Designing a helical minibinder for a rubrerythrin diiron-binding domain

This site asks a binder to cover aromatic and aliphatic side chains on a helical surface while accommodating the acids and bases scattered among them. Burying the former is usually favorable, but burying the latter without a partner is costly. The target is a bacterial rubrerythrin diiron-binding domain-containing protein, and the binder has 91 residues. Every structure and outcome here is computed, and no binding has been measured.

Target sequence: MINVAKAPIDKLLGYAMRAEMDSDRIYTEMSNRVKNPLLIQKFRILAFEEQKHKTVLEHLFQSIYPGDTPEVPEKVDPKLLPAVIIRPTSDLVDILRQAMEAEKSAQTLYSGLAKRVEQGKKKILEYLSKVERSHYLMLRSEYAMAQQFEDYGEKDIDKVVT

Starting binder: MSERERERERERERERDDAYFDLLLVMYEKGLDPRAFRLVRERVKDLSNEEIRELARRVSERFKKPAKSLEEEFRRFDELEELLKEVLRGR

Structure prediction before any mutation:
Amino acid sequence: MINVAKAPIDKLLGYAMRAEMDSDRIYTEMSNRVKNPLLIQKFRILAFEEQKHKTVLEHLFQSIYPGDTPEVPEKVDPKLLPAVIIRPTSDLVDILRQAMEAEKSAQTLYSGLAKRVEQGKKKILEYLSKVERSHYLMLRSEYAMAQQFEDYGEKDIDKVVT
Amino acid sequence: MSERERERERERERERDDAYFDLLLVMYEKGLDPRAFRLVRERVKDLSNEEIRELARRVSERFKKPAKSLEEEFRRFDELEELLKEVLRGR
Repeated sequence: MINVAKAPIDKLLGYAMRAEMDSDRIYTEMSNRVKNPLLIQKFRILAFEEQKHKTVLEHLFQSIYPGDTPEVPEKVDPKLLPAVIIRPTSDLVDILRQAMEAEKSAQTLYSGLAKRVEQGKKKILEYLSKVERSHYLMLRSEYAMAQQFEDYGEKDIDKVVT
Repeated sequence: MSERERERERERERERDDAYFDLLLVMYEKGLDPRAFRLVRERVKDLSNEEIRELARRVSERFKKPAKSLEEEFRRFDELEELLKEVLRGR
């Protein structure tokens, strides 16, 4: 396990940026795969949120390491953040489960990073952690619906009940 | 550079960082889109600490409620550009 309290911050930020880029790509792809208009909109919102998170992480890196360029790894470290793997055959239930795990791990990472910085940096990292928690809860709700209704991702909004 | 001068320099840098991240937080809370965050990243070097605080205040006043949709977030980019131009003209 990577220890967030002690690992180099520049490395943690690089992994966080990779995770946000991966999530942006995956949510964008899911918004193109599903036919349920409400779910399409939710995936689009999540993708745009991840783009904002990456930009905030870039601001954080620049502030802590002025003049440096972040090294963003090609893959997350699975001891820190889960890889999300989407195949053409992946079903909605599996994708939502993986997304939930990624959002929960991101929440923990941002909360841990917030403990290592001060003032405005701490506040925005705490807010990002809160946003990832919010995403997790929303995805958990969608996951429950997808488990309960076999064709959830394929139905329009009028056929999906609360 | 004396120890007092180094301390004042560090304080100014912390104040700038605090103002800057408060601006980003306000922008996030109000619901501006990723283009807005990229614009601010590119343009912050052109702003004083006071101008950063002024921009944050104007964002808060202009966008009283969080955006309710992605379309609203997209439209807010043009308003942010206008606010930034106004802050720069007030020099």

The binder meets the target with its first, second and fourth helices. Each candidate is compared with the parent, the best design up to that point.

The first candidate changes F to Q at position 21 and L to M at position 70, and scores far below the parent. In the parent, F21 lies against the target's H59, L60, S63, G120 and K121, while L70 covers its R44, I45 and F48. The candidate has no reliable pose. Trading a well-surrounded ring for a polar amide is a plausible cause, though the methionine may contribute.

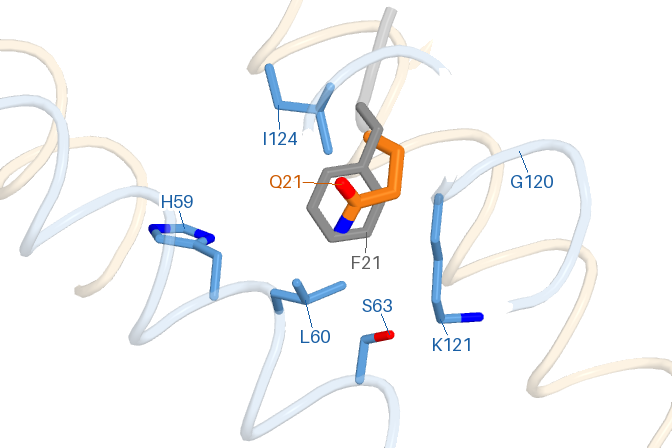
F to Q at position 21 near the target's H59, L60 and K121, with the old side chain gray, the new one orange and target residues blue. In every panel, a dashed line is a polar contact in that particular model; the text follows the consensus of the predictions, so the two can differ.

E to Q at position 29 with E to R at position 73 is predicted to be deleterious. Q29 keeps the glutamate's contact with the target's Y127. Binder E73 pairs with target K52 but sits near the like-charged E49, and arginine reverses this, pairing with E49 and crowding K52. The lysine may be the more valuable partner, but the two mutations are not separated.

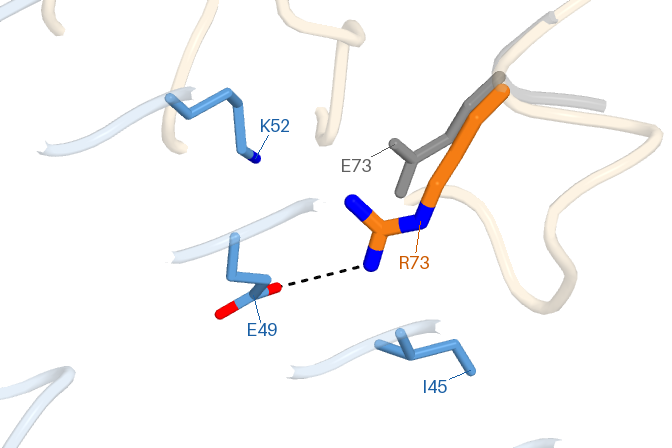
E to R at position 73, with the target's I45, E49 and K52.

Changing R to S at position 14 and Y to F at position 28 gives a candidate that scores below the parent. R14 only grazes the target's Q119, and serine makes no lasting contact. F28 still rests among target K52, H53 and Y127, but loses the tyrosine's hydrogen bonds to E49 and H53. The missing hydroxyl is the likelier cause, although contacts also shift elsewhere along the first helix.

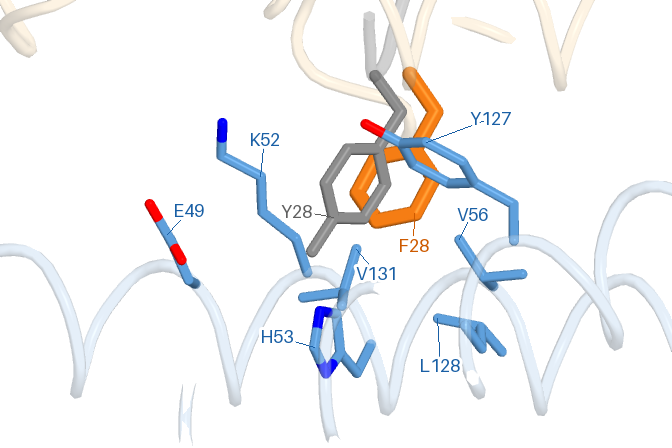
Y to F at position 28, with target residues including E49, H53 and Y127.

E to V at position 29 and P to Y at position 34 are together predicted to be neutral, and the parent stays. V29 still touches the target's Y127, and Y34 meets its Q51 and K52 as proline does. These positions appear to tolerate quite different side chains.

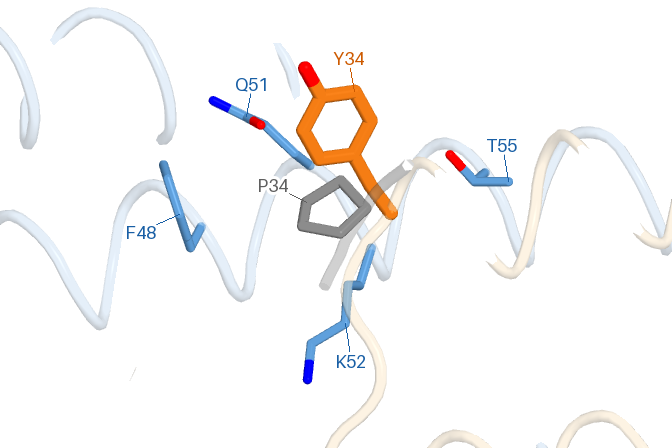
P to Y at position 34, with the target's F48, Q51, K52 and T55.

With R to V at position 14 and D to Y at position 18, the candidate scores above the parent, and both mutations are carried forward. Valine and tyrosine both settle against the target's Q119, which the arginine only brushes. The hydrogen bond from D18 to the backbone of target G120 passes to binder D17, which gives up its bond to target S63. Uncharged side chains may cover this loop better than charged ones.

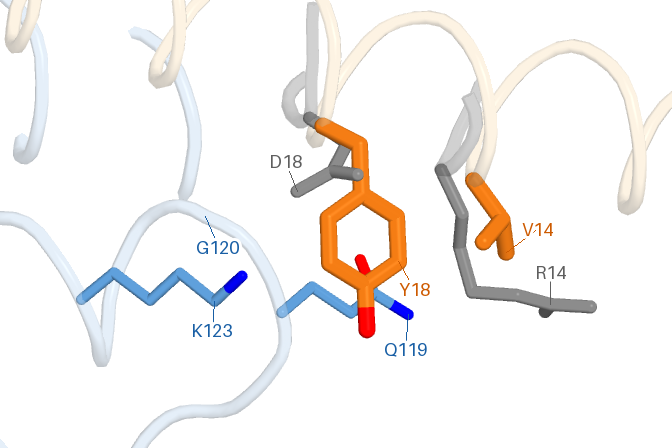
R to V at position 14 and D to Y at position 18, with the target's Q119, G120 and K123.

D to S at position 17 combined with E to R at position 73 is predicted to be strongly deleterious. The parent's D17 touches the target's Q119, bonds to the G120 backbone and pairs with K121, while E73 pairs with K52. No dependable pose emerges for the candidate, perhaps because it removes acids that meet lysines at both ends of the site.

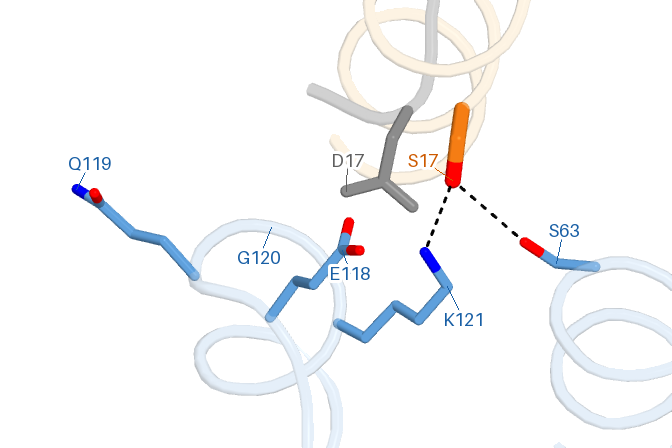
D to S at position 17, with target residues including Q119, G120 and K121.

Next come Y to D at position 18 and L to F at position 32, which score far below the parent. D18 takes the target's G120 backbone back from D17, while binder V14 loses target Q119 and binder Y20 loses its hydrogen bond to target H59. F32, in a binder loop, keeps leucine's backbone hydrogen bond to target K52, so its contacts reveal no fault.

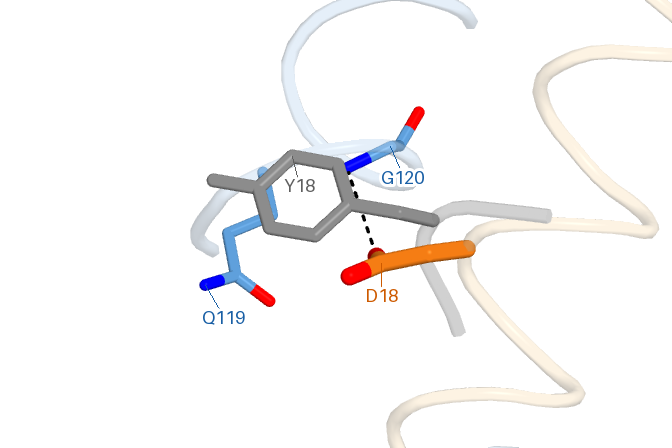
Y to D at position 18, with the target's Q119 and G120.

R to W at position 41, made alone, is predicted to be deleterious. Arginine forms a salt bridge with the target's E58 and lies on H59. Tryptophan keeps H59 and reaches Q62 but cannot pair with the acid, and binder Y28 and L32 also lose hydrogen bonds. Charge seems to matter more here than ring area.

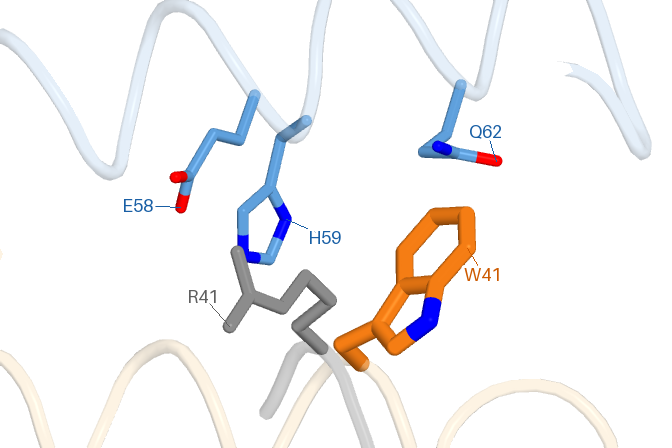
R to W at position 41, with the target's E58, H59 and Q62.

On its own, Y to D at position 18 scores below the parent. The aspartate again displaces D17 from the target's G120 backbone, and neither it nor V14 now lies on Q119. This isolates a predicted benefit of tyrosine in this parent, probably from covering the loop. It also suggests that F32 adds to the larger drop seen with the pair.

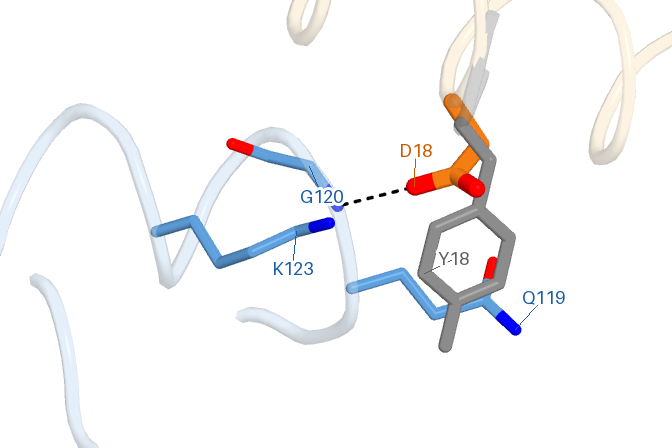
Y to D at position 18, with the target's Q119, G120 and K123.

R to K at position 62 is predicted to be beneficial and joins the parent. This position is on the binder's third helix, and neither side chain makes lasting contact with the target. The charge is unchanged, and the contacts do not explain the gain.

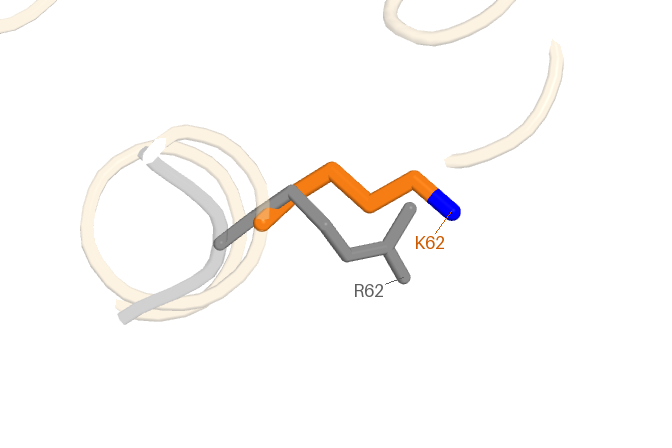
R to K at position 62, with no target residue near enough to draw.

A candidate with L to F at position 25 and L to Q at position 32 scores far below the parent. F25 keeps leucine's contact with the target's Y127 and adds K123, but binder E29 comes away from Y127. Q32, like L32 in this parent, only skims target K52. The ring may be too bulky, or the loop may need its leucine.

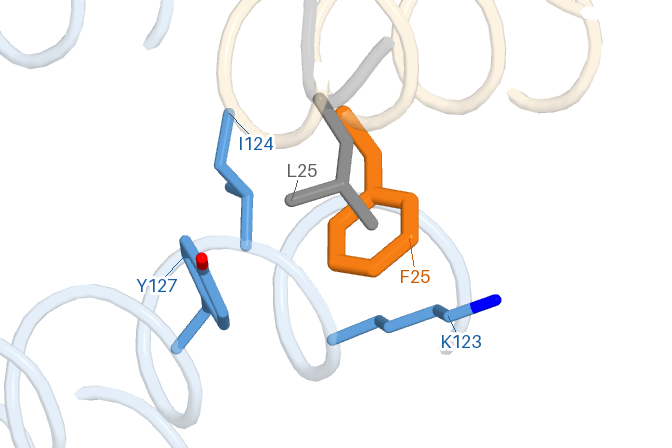
L to F at position 25, with the target's K123, I124 and Y127.

F to L at position 21 with L to A at position 70 is predicted to be strongly deleterious. Both shrink nonpolar side chains, one over the target's H59, L60 and I124, the other over its R44, I45 and F48. The model finds no convincing pose, so lost packing is a reasonable inference, though either position could be responsible.

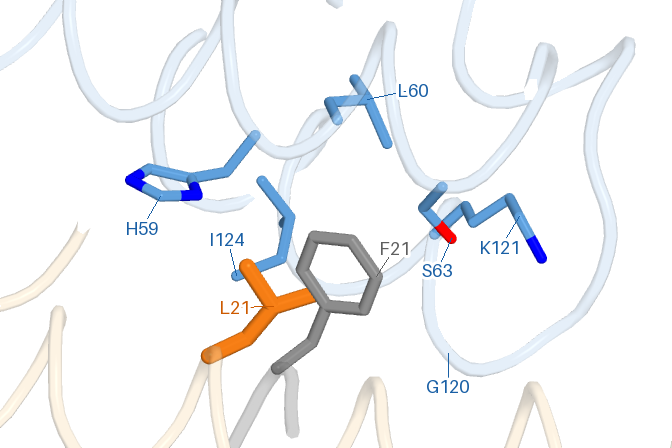
F to L at position 21, with target residues including H59, L60 and I124.

The single mutation L to D at position 25 scores far below the parent. Leucine rests on the target's Y127, and with aspartate the complex cannot be placed reliably. A short, charged side chain probably pays to shed its water while offering that ring little nonpolar surface.

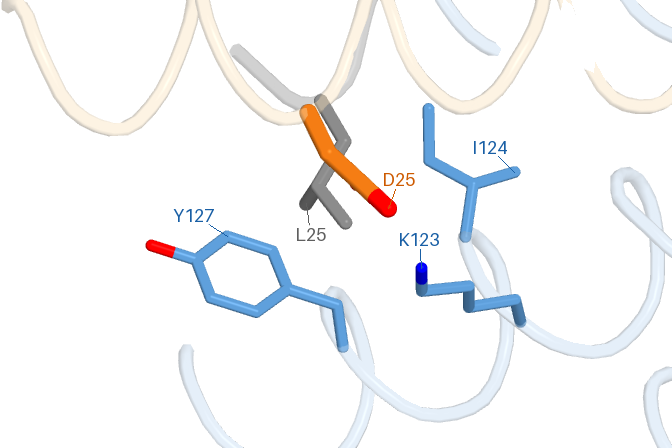
L to D at position 25, laid onto the parent's pose, with the target's K123, I124 and Y127.

L to V at position 70 and F to W at position 74 score about level with the parent, and neither is kept. Valine holds the target's I45 and F48 but loses R44. Tryptophan leaves F48, which binder E73 now touches. This end of the interface appears to allow some rearrangement.

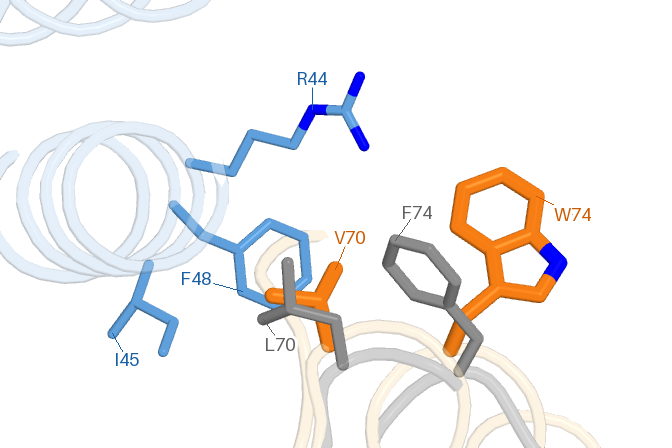
L to V at position 70 and F to W at position 74, with the target's R44, I45 and F48.

V to G at position 14 and F to W at position 37 together score far below the parent. Glycine scarcely reaches the target's Q119 and tends to weaken helices. F37 lies on target K52, T55 and V56, with a backbone hydrogen bond to H59, whereas W37 keeps only T55. Binder R41 also loses target E58, suggesting that the larger ring displaces the second helix.

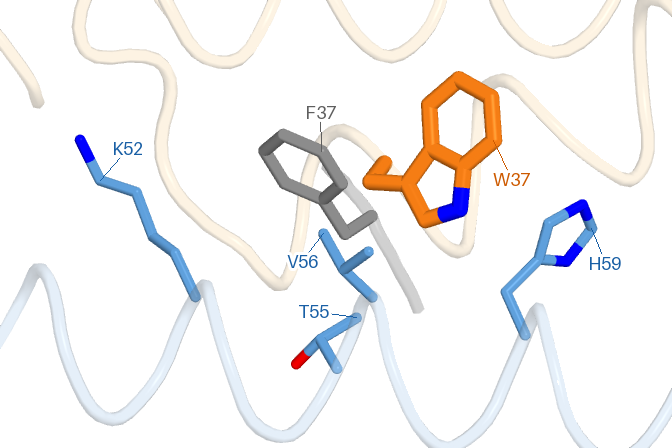
F to W at position 37, with the target's K52, T55, V56 and H59.

The pairing of L to Y at position 32 and E to K at position 73 is predicted to be strongly deleterious. Y32 makes a backbone hydrogen bond to the target's K52, but K73 replaces the salt bridge to that lysine with a like charge. Repulsion would fit both arginine candidates too, although every replacement of L32 also accompanies a large drop.

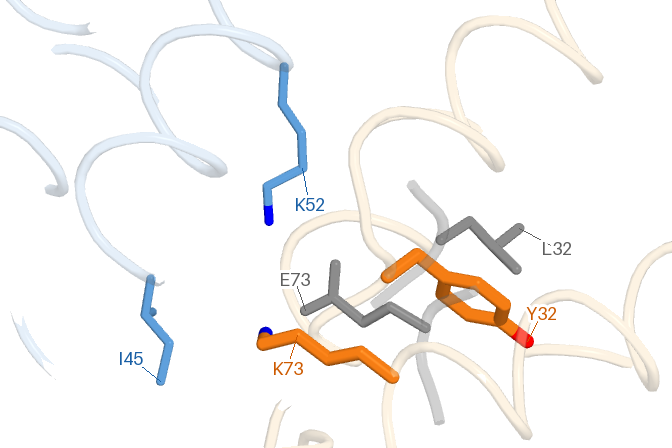
L to Y at position 32 and E to K at position 73, with the target's I45 and K52.

A to S at position 56 with E to R at position 82 scores above the parent, and both are kept. They sit on the binder's third and fourth helices, with no persistent target contact before or after. An effect on the binder's own fold or charge is possible, but the interface offers no explanation.

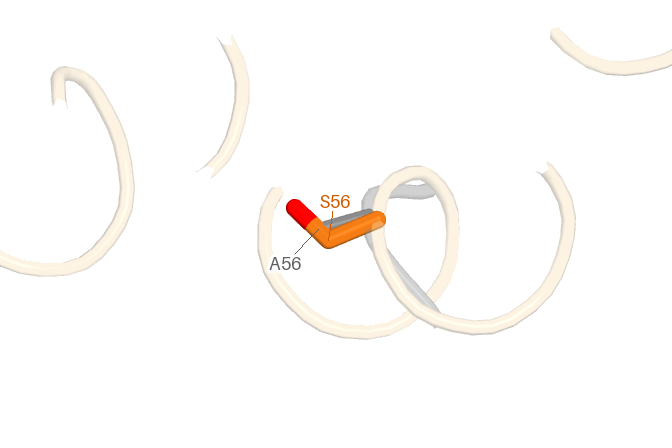
A to S at position 56, with no target residue near enough to draw.

That candidate is the best overall, scoring far above the start with a confidently predicted interface. It carries V14, Y18, S56, K62 and R82.

Final binder: MSEREREREREREVERDYAYFDLLLVMYEKGLDPRAFRLVRERVKDLSNEEIRELSRRVSEKFKKPAKSLEEEFRRFDELERLLKEVLRGR

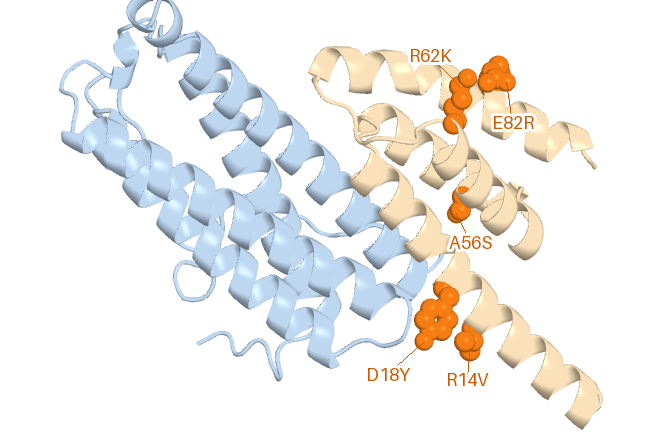
The final complex, with the target pale blue, the binder pale orange and side chains that differ from the start as orange spheres.

The predictions favor a close-fitting nonpolar center flanked by matched charges. Single mutations support leucine over an acid at binder position 25, against target Y127; arginine over tryptophan at 41, against E58; and tyrosine over aspartate at 18, against Q119. Paired mutations point less firmly to phenylalanine at 21, over target L60 and I124, and at 37, over T55 and V56. They also point to tyrosine at 28, bonding to target H53, acids at 17 and 73, facing K121 and K52, and leucine at 32. Binder positions 29, 34 and 74 appear more permissive, and 70 accepts valine in the pairing tried. The changes to avoid are those that put charge on the target's nonpolar patches, bring a base up to its K52, or enlarge side chains that already fit the center.